The target is a CARD domain-containing protein from the fish Myripristis murdjan, and the sequence used may be a single domain of it. Its site is a mostly helical surface where hydrophobic side chains lie among serines and charged residues.

Target sequence: MPADERLRAVRTEFIERVSGPVLSSLLLQLRALNVINSREEETVKDVTPRPDKATKLIDMVINKGQEASSHMITILCELDEFLSAHLGLRDRR

Starting design, a 94-residue minibinder: QRLSLRELVREAARILRDFIEHVLEHPGDGEFLKRAERQARSFDRFFRRLARRAGDDGDDDDDARYREKFRRIFRSFRDFIRKLRREARRIRRQ

All structures and outcomes here are computed predictions, not measurements, and real binding may differ.

At the start, the binder's N-terminal loop meets target Leu28, Arg31 and Ala32, and helix 1 contacts target Pro21, Ser24, Leu28 and Lys45. Helix 2 covers the target surface from Pro21 to Gln29 and extends to Glu78, Leu79 and Phe82. Each mutant is made from, and compared with, the incumbent, meaning the best design so far. All changes are in the binder.

## Mutant 1: position 46

With p.Phe46Tyr, predicted binding is much weaker. Phe46, on helix 2, rests against target Gln29 and Leu79. Tyrosine adds only a hydroxyl, which may be costly to bury there, but the mutant has no reliable placement on the target from which to check this. The starting design remains the incumbent.

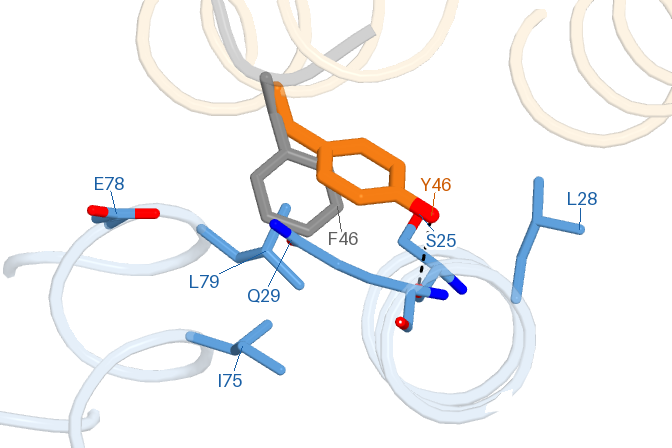
The p.Phe46Tyr change, with the old side chain in gray, the new one in orange and target residues, including Gln29 and Leu79, in blue. These views use one predicted model apiece and draw its polar contacts as dashes; the text goes by what most predictions agree on, which may be fewer bonds.

## Mutant 2: positions 19 and 53

The pair p.Phe19Glu + p.Arg53Lys gives a predicted loss and is dropped. In the incumbent, Phe19 of helix 1 lies against target Pro21, while Arg53 of helix 2 only grazes target Leu33. The mutant's position is uncertain. Replacing a ring with a carboxylate beside proline seems the likelier cause, although neither change is tested alone.

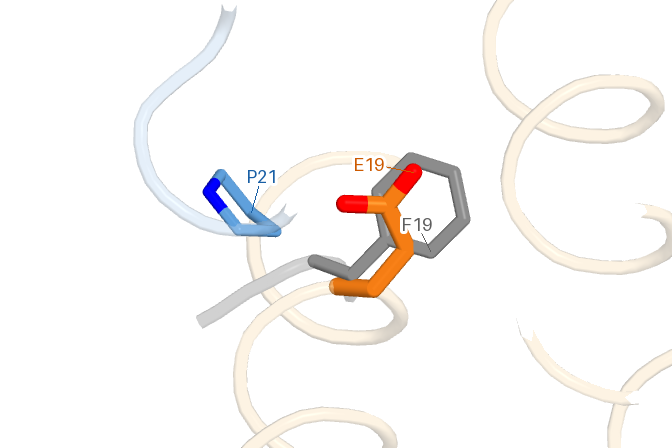
The p.Phe19Glu change beside target Pro21.

## Mutant 3: positions 1, 39 and 49

The mutant p.Gln1Lys + p.Gln39Met + p.Arg49Gln is predicted to bind far worse, and the incumbent stands. Binder Gln1 makes a backbone hydrogen bond to target Arg31. On helix 2, Gln39 hydrogen-bonds to the backbone of target Leu79, and Arg49 forms a salt bridge with target Glu78. Methionine and glutamine cannot reproduce these helix 2 interactions, which may matter, but no dependable complex is obtained.

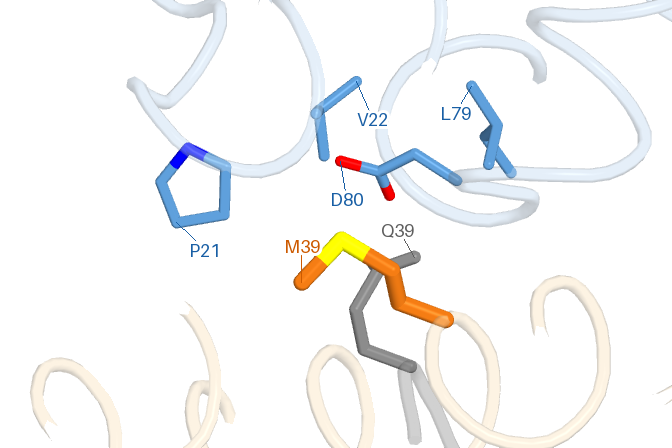
The p.Gln39Met change with target Pro21, Val22, Leu79 and Asp80.

## Mutant 4: position 22

With p.His22Tyr, predicted binding is improved. His22, on helix 1, has no consistent target contact, whereas the tyrosine packs against target Ser19. The larger ring probably extends the interface to this loop residue. Although binder Phe47 loses contact with target Leu28, the mutant becomes the incumbent.

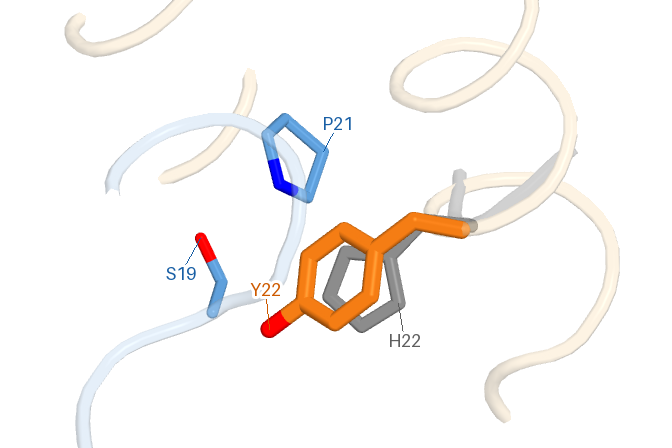
The p.His22Tyr change with target Ser19 and Pro21.

## Mutant 5: positions 7, 39 and 50

Combining p.Glu7Leu + p.Gln39Glu + p.Leu50Asp produces a large predicted loss, and none is kept. In the incumbent, Glu7 of helix 1 brushes target Arg31, Gln39 bonds to the backbone of target Leu79, and Leu50 of helix 2 sits against target Leu28. The mutant cannot be placed with confidence. Plausible costs are the missing hydrogen-bond donor at position 39 and a charge facing the target leucine.

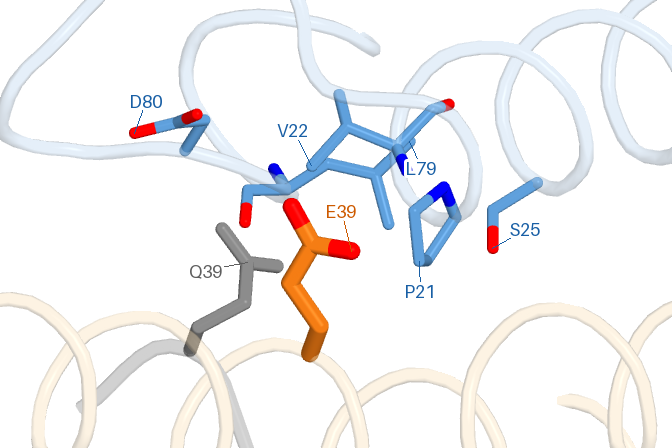
The p.Gln39Glu change, overlaid on the earlier design's pose, near target Val22, Leu79 and Asp80.

## Mutant 6: positions 38, 39 and 49

With p.Arg38Val + p.Gln39Lys + p.Arg49Glu, the design is expected to be a much weaker binder and is set aside. The original helix 2 residues engage target Phe82, the Leu79 backbone and Glu78, respectively. A glutamate at position 49 could repel the former salt-bridge partner, but the new contacts are unresolved and the three effects cannot be separated.

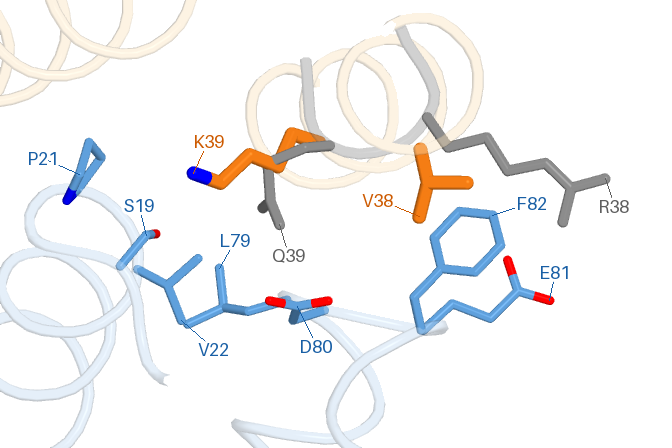
The p.Arg38Val + p.Gln39Lys changes, overlaid on the earlier design's pose, near target Leu79, Asp80 and Phe82.

## Mutant 7: position 15

The change p.Ile15Val reduces predicted binding. Ile15, on helix 1, contacts target Ser24, and the shorter valine contacts both Ser24 and Ser25. Meanwhile, binder Gln39 moves its hydrogen bond from the target's Leu79 backbone to Asp80, and binder Phe46 leaves target Ser25. Removing one carbon may alter how both helices settle. Isoleucine is retained.

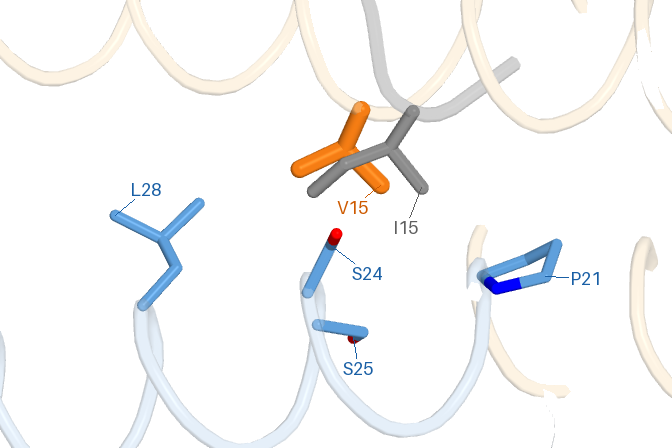
The p.Ile15Val change with target Pro21, Ser24, Ser25 and Leu28.

## Mutant 8: positions 14, 38 and 43

The combination p.Arg14Glu + p.Arg38Ala + p.Phe43Val gives a large predicted gain and becomes the incumbent. On helix 1, Arg14 holds a positive charge near target Lys45, and glutamate turns this into a salt bridge. On helix 2, Ala38 gives up the arginine's contact with target Phe82. Binder Phe43 packs against target Pro21, Val22, Ser25 and Leu79, whereas valine only skims the last two.

Elsewhere, binder Leu3, Ile15 and Asp18 gain contacts with target Arg31, Leu28 and Pro21, respectively. Binder Gln39 loses its bond to target Leu79, and binder Phe46 leaves target Ser25 and Leu79. Better charge pairing and a closer fit of helix 1 may outweigh these losses, but no single change can be credited.

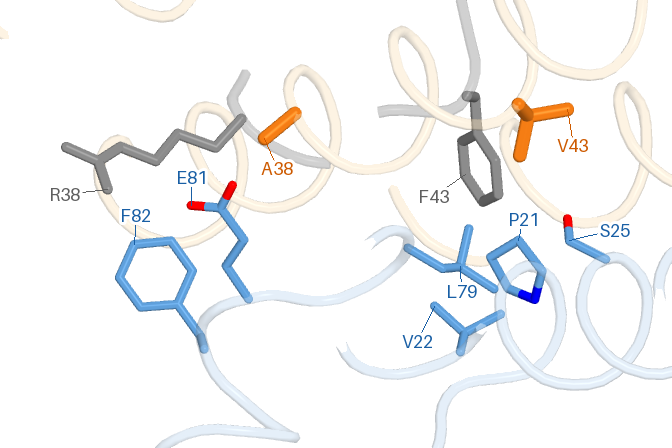
The p.Arg38Ala + p.Phe43Val changes with target Pro21, Val22, Ser25, Leu79 and Phe82.

## Mutant 9: positions 15 and 18

With p.Ile15Val + p.Asp18Glu, predicted binding is weaker, so the incumbent stays. Binder Ile15 touches target Ser24, Ser25 and Leu28, but valine reaches only Ser24. Further along helix 1, Glu18 preserves the aspartate's packing against target Pro21 and hydrogen bond to Ser24. Binder Leu3 loses target Leu28, and the salt bridges from binder Glu7 and Arg45 to target Arg31 and Glu78 disappear. Mutant 7 points to valine as the likelier cause.

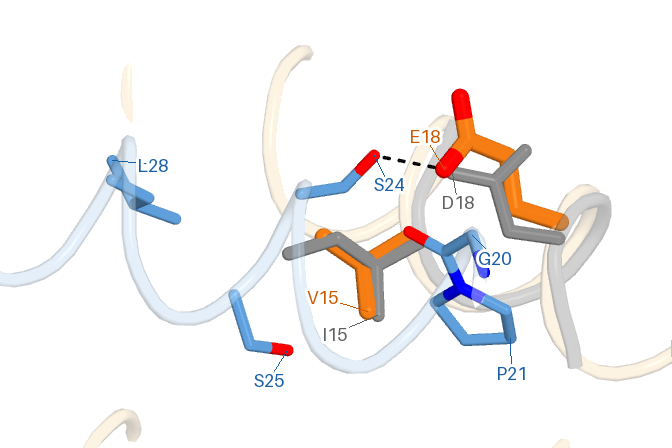
The p.Ile15Val + p.Asp18Glu changes with target Pro21, Ser24, Ser25 and Leu28.

## Mutant 10: positions 12 and 18

The mutant p.Ala12Leu + p.Asp18Glu is predicted to bind better, and both helix 1 changes are carried forward. Position 12 has no steady target contact before or after, and Glu18 again keeps the interactions with target Pro21 and Ser24. Target Leu28 regains binder Phe47 while losing binder Ile15. Leucine might improve packing within the binder, but the contacts do not clearly explain the gain.

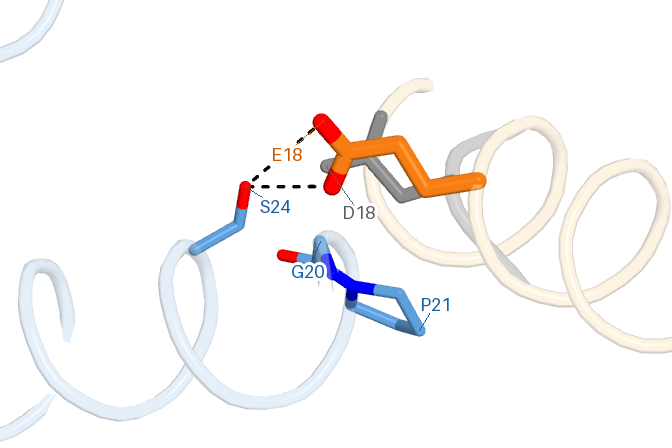
The p.Asp18Glu change with target Gly20, Pro21 and Ser24.

## Mutant 11: position 15

On the new incumbent, p.Ile15Val causes a large predicted loss and is discarded. Both side chains contact target Ser24 and Ser25. As in mutant 9, however, binder Leu3 parts from target Leu28 and binder Glu7 loses its salt bridge to target Arg31. The extra bulk of isoleucine may help seat the binder's N-terminal end.

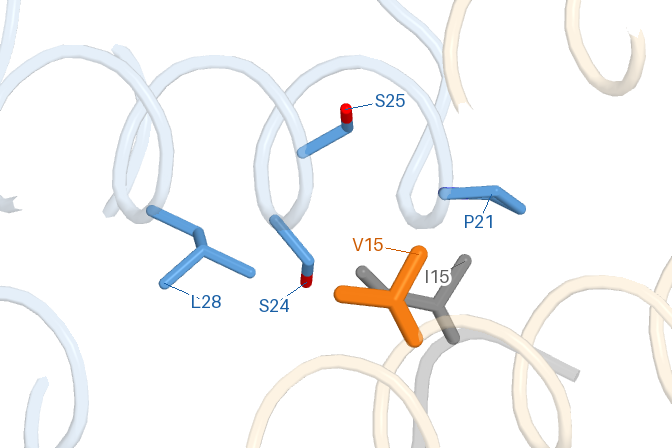
The p.Ile15Val change among target Pro21, Ser24, Ser25 and Leu28.

## Mutant 12: position 17

After p.Arg17Glu, predicted binding is reduced, and arginine is kept. Neither residue at this helix 1 position consistently reaches the target. Binder Leu3 loses target Leu28, while binder Gln1 gains a backbone hydrogen bond to target Arg31 and binder Leu50 meets target Ala32. The charge reversal presumably acts indirectly, by a route the contacts do not reveal.

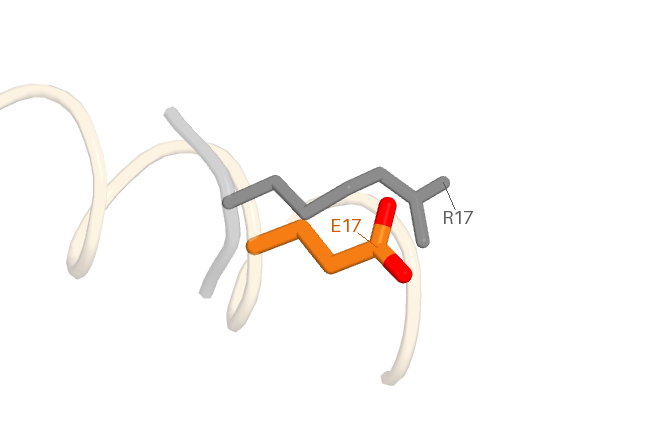
The p.Arg17Glu change, with no target residue near enough to draw.

## Mutant 13: position 43

With p.Val43Ile, the design is expected to be a far weaker binder. The valine on helix 2 only lightly touches target Ser25 and Leu79. Isoleucine packs against both, and binder Arg49 gains a salt bridge to target Glu78, so added contact is a poor guide here. Together with mutant 8, this suggests that bulk at position 43 hinders the overall fit. Valine stays.

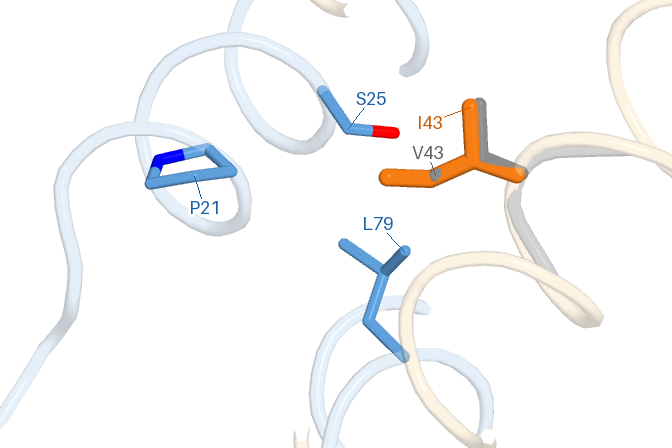
The p.Val43Ile change with target Pro21, Ser25 and Leu79.

## Mutant 14: positions 11, 36 and 85

The set p.Glu11Gln + p.Ala36Thr + p.Arg85Leu sharply reduces predicted binding and is not adopted. On helix 1, Gln11 still rests on target Leu28 and avoids the glutamate's like-charge approach to target Glu41, but the salt bridge to target Lys45 becomes a hydrogen bond. Binder Glu7 also loses its bridge to target Arg31. Positions 36 (helix 2) and 85 (helix 3) have no stable target contact in either design. Lost charge pairing is a reasonable explanation, though effects on the binder's fold are also possible.

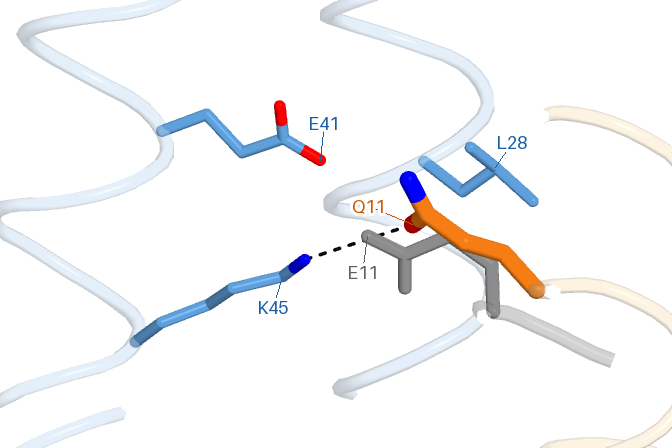
The p.Glu11Gln change with target Leu28, Glu41 and Lys45.

## Mutant 15: positions 1, 18 and 35

For p.Gln1Glu + p.Glu18Arg + p.Arg35Met, predicted binding is much weaker, and the incumbent holds. Binder Gln1 scarcely reaches target Arg31 and Asn34, binder Glu18 engages target Pro21 and Ser24, and Arg35 of helix 2 leans on target Phe82. A long cationic side chain may fit poorly at position 18, but without a reliable mutant complex the cause remains open.

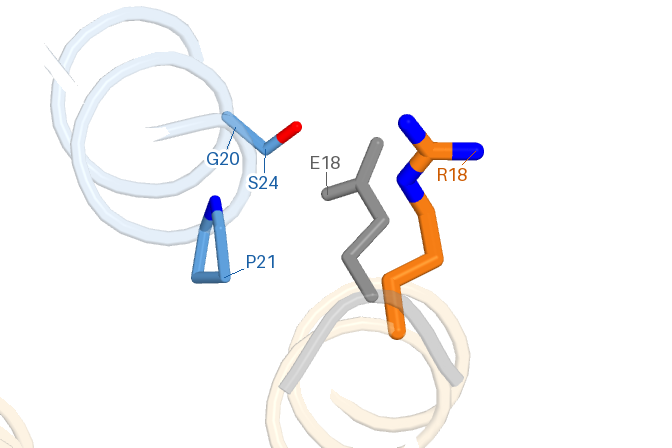
The p.Glu18Arg change with target Gly20, Pro21 and Ser24.

## Mutant 16: positions 40 and 58

The pair p.Ala40Leu + p.Gly58Pro brings a large predicted loss and is dropped. These positions, in helix 2 and a loop, lack steady target contacts before and after. Target Leu28 exchanges binder Leu3 for Leu12 and Ile15, and binder Gln1 gains a backbone bond to target Arg31. Binder Glu7 and Glu14 lose their salt bridges to target Arg31 and Lys45. Added bulk or a stiffer loop may distort the binder.

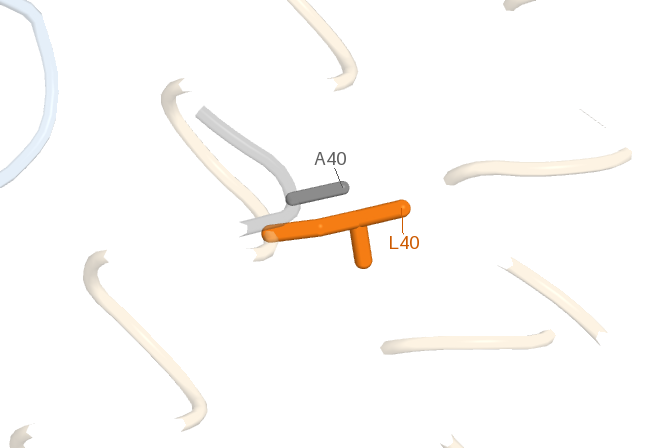
The p.Ala40Leu change, with no target residue within drawing range.

## Mutant 17: position 19

The mutant p.Phe19Met is predicted to bind much worse. Methionine retains the helix 1 contact with target Pro21, and binder Leu8 and Arg49 gain contacts with target Leu28 and Glu78, respectively. No lost contact explains the result, but a flat aromatic ring probably suits proline better than a flexible chain does, consistent with mutant 2. Phenylalanine remains.

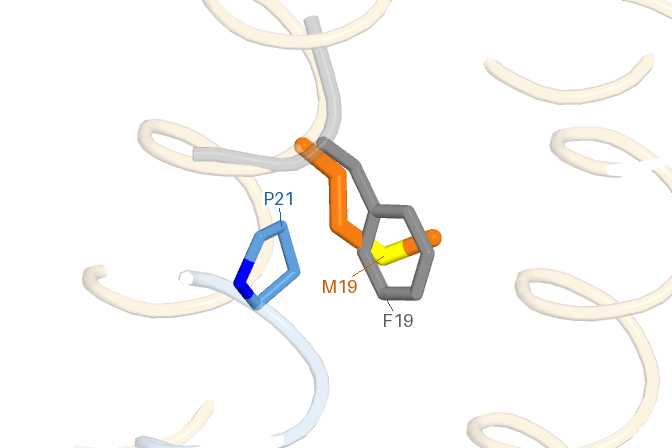
The p.Phe19Met change beside target Pro21.

## Mutant 18: position 3

With p.Leu3Ala, predicted binding is greatly reduced, and leucine is retained. Leu3, in the binder's N-terminal loop, lies against target Leu28, Arg31 and Ala32, whereas alanine merely grazes Arg31. Binder Glu7 and Glu14 lose their salt bridges, although binder Gln1 and Arg49 gain polar contacts with target Arg31 and Glu78. The leucine appears to anchor this end of the interface.

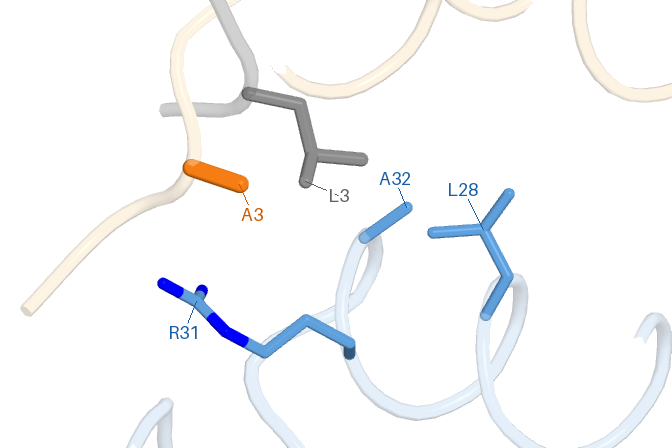
The p.Leu3Ala change with target Leu28, Arg31 and Ala32.

## Final design

The best design is mutant 10, which carries p.Ala12Leu + p.Arg14Glu + p.Asp18Glu + p.His22Tyr + p.Arg38Ala + p.Phe43Val. Its predicted binding is much stronger than that of the starting design, and its interface is modelled with confidence.

Final sequence: QRLSLRELVRELAEILREFIEYVLEHPGDGEFLKRAEAQARSVDRFFRRLARRAGDDGDDDDDARYREKFRRIFRSFRDFIRKLRREARRIRRQ

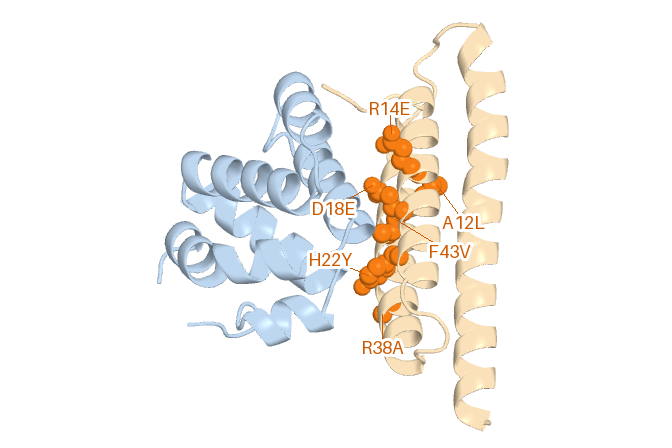
The whole final complex, with the target in pale blue, the binder in pale orange and side chains that differ from the start as orange spheres.

The predictions favor a binder whose N-terminal loop and helix 1 follow the target from Ser19 to Ala32. This calls for leucine at position 3 against target Leu28, Arg31 and Ala32, and isoleucine at 15 over target Ser24 and Ser25. Aromatic rings suit the other end, with phenylalanine at 19 on target Pro21 and tyrosine at 22 on target Ser19 and Pro21. Acidic side chains complete this face: binder Glu7 pairs with target Arg31, binder Glu11 and Glu14 with target Lys45, and binder Glu18 hydrogen-bonds to target Ser24, although none is tested alone.

On helix 2, the predictions favor phenylalanine at 46, against target Leu28, Gln29 and Ala32, and a compact valine at 43. In support, binder Phe47 meets target Leu28, binder Ser42 and Arg45 engage target Glu78, binder Gln39 touches target Val22 and Asp80, and binder Arg35 rests on target Phe82.

The predictions argue against shortening binder residues 3 or 15, removing the ring at 19, enlarging the valine at 43 or adding a hydroxyl at 46. Every combination replacing Gln39 also gives a large predicted loss, though its share is unknown. Positions off the interface, such as Arg17, need care as well, and extra contacts alone do not ensure stronger predicted binding.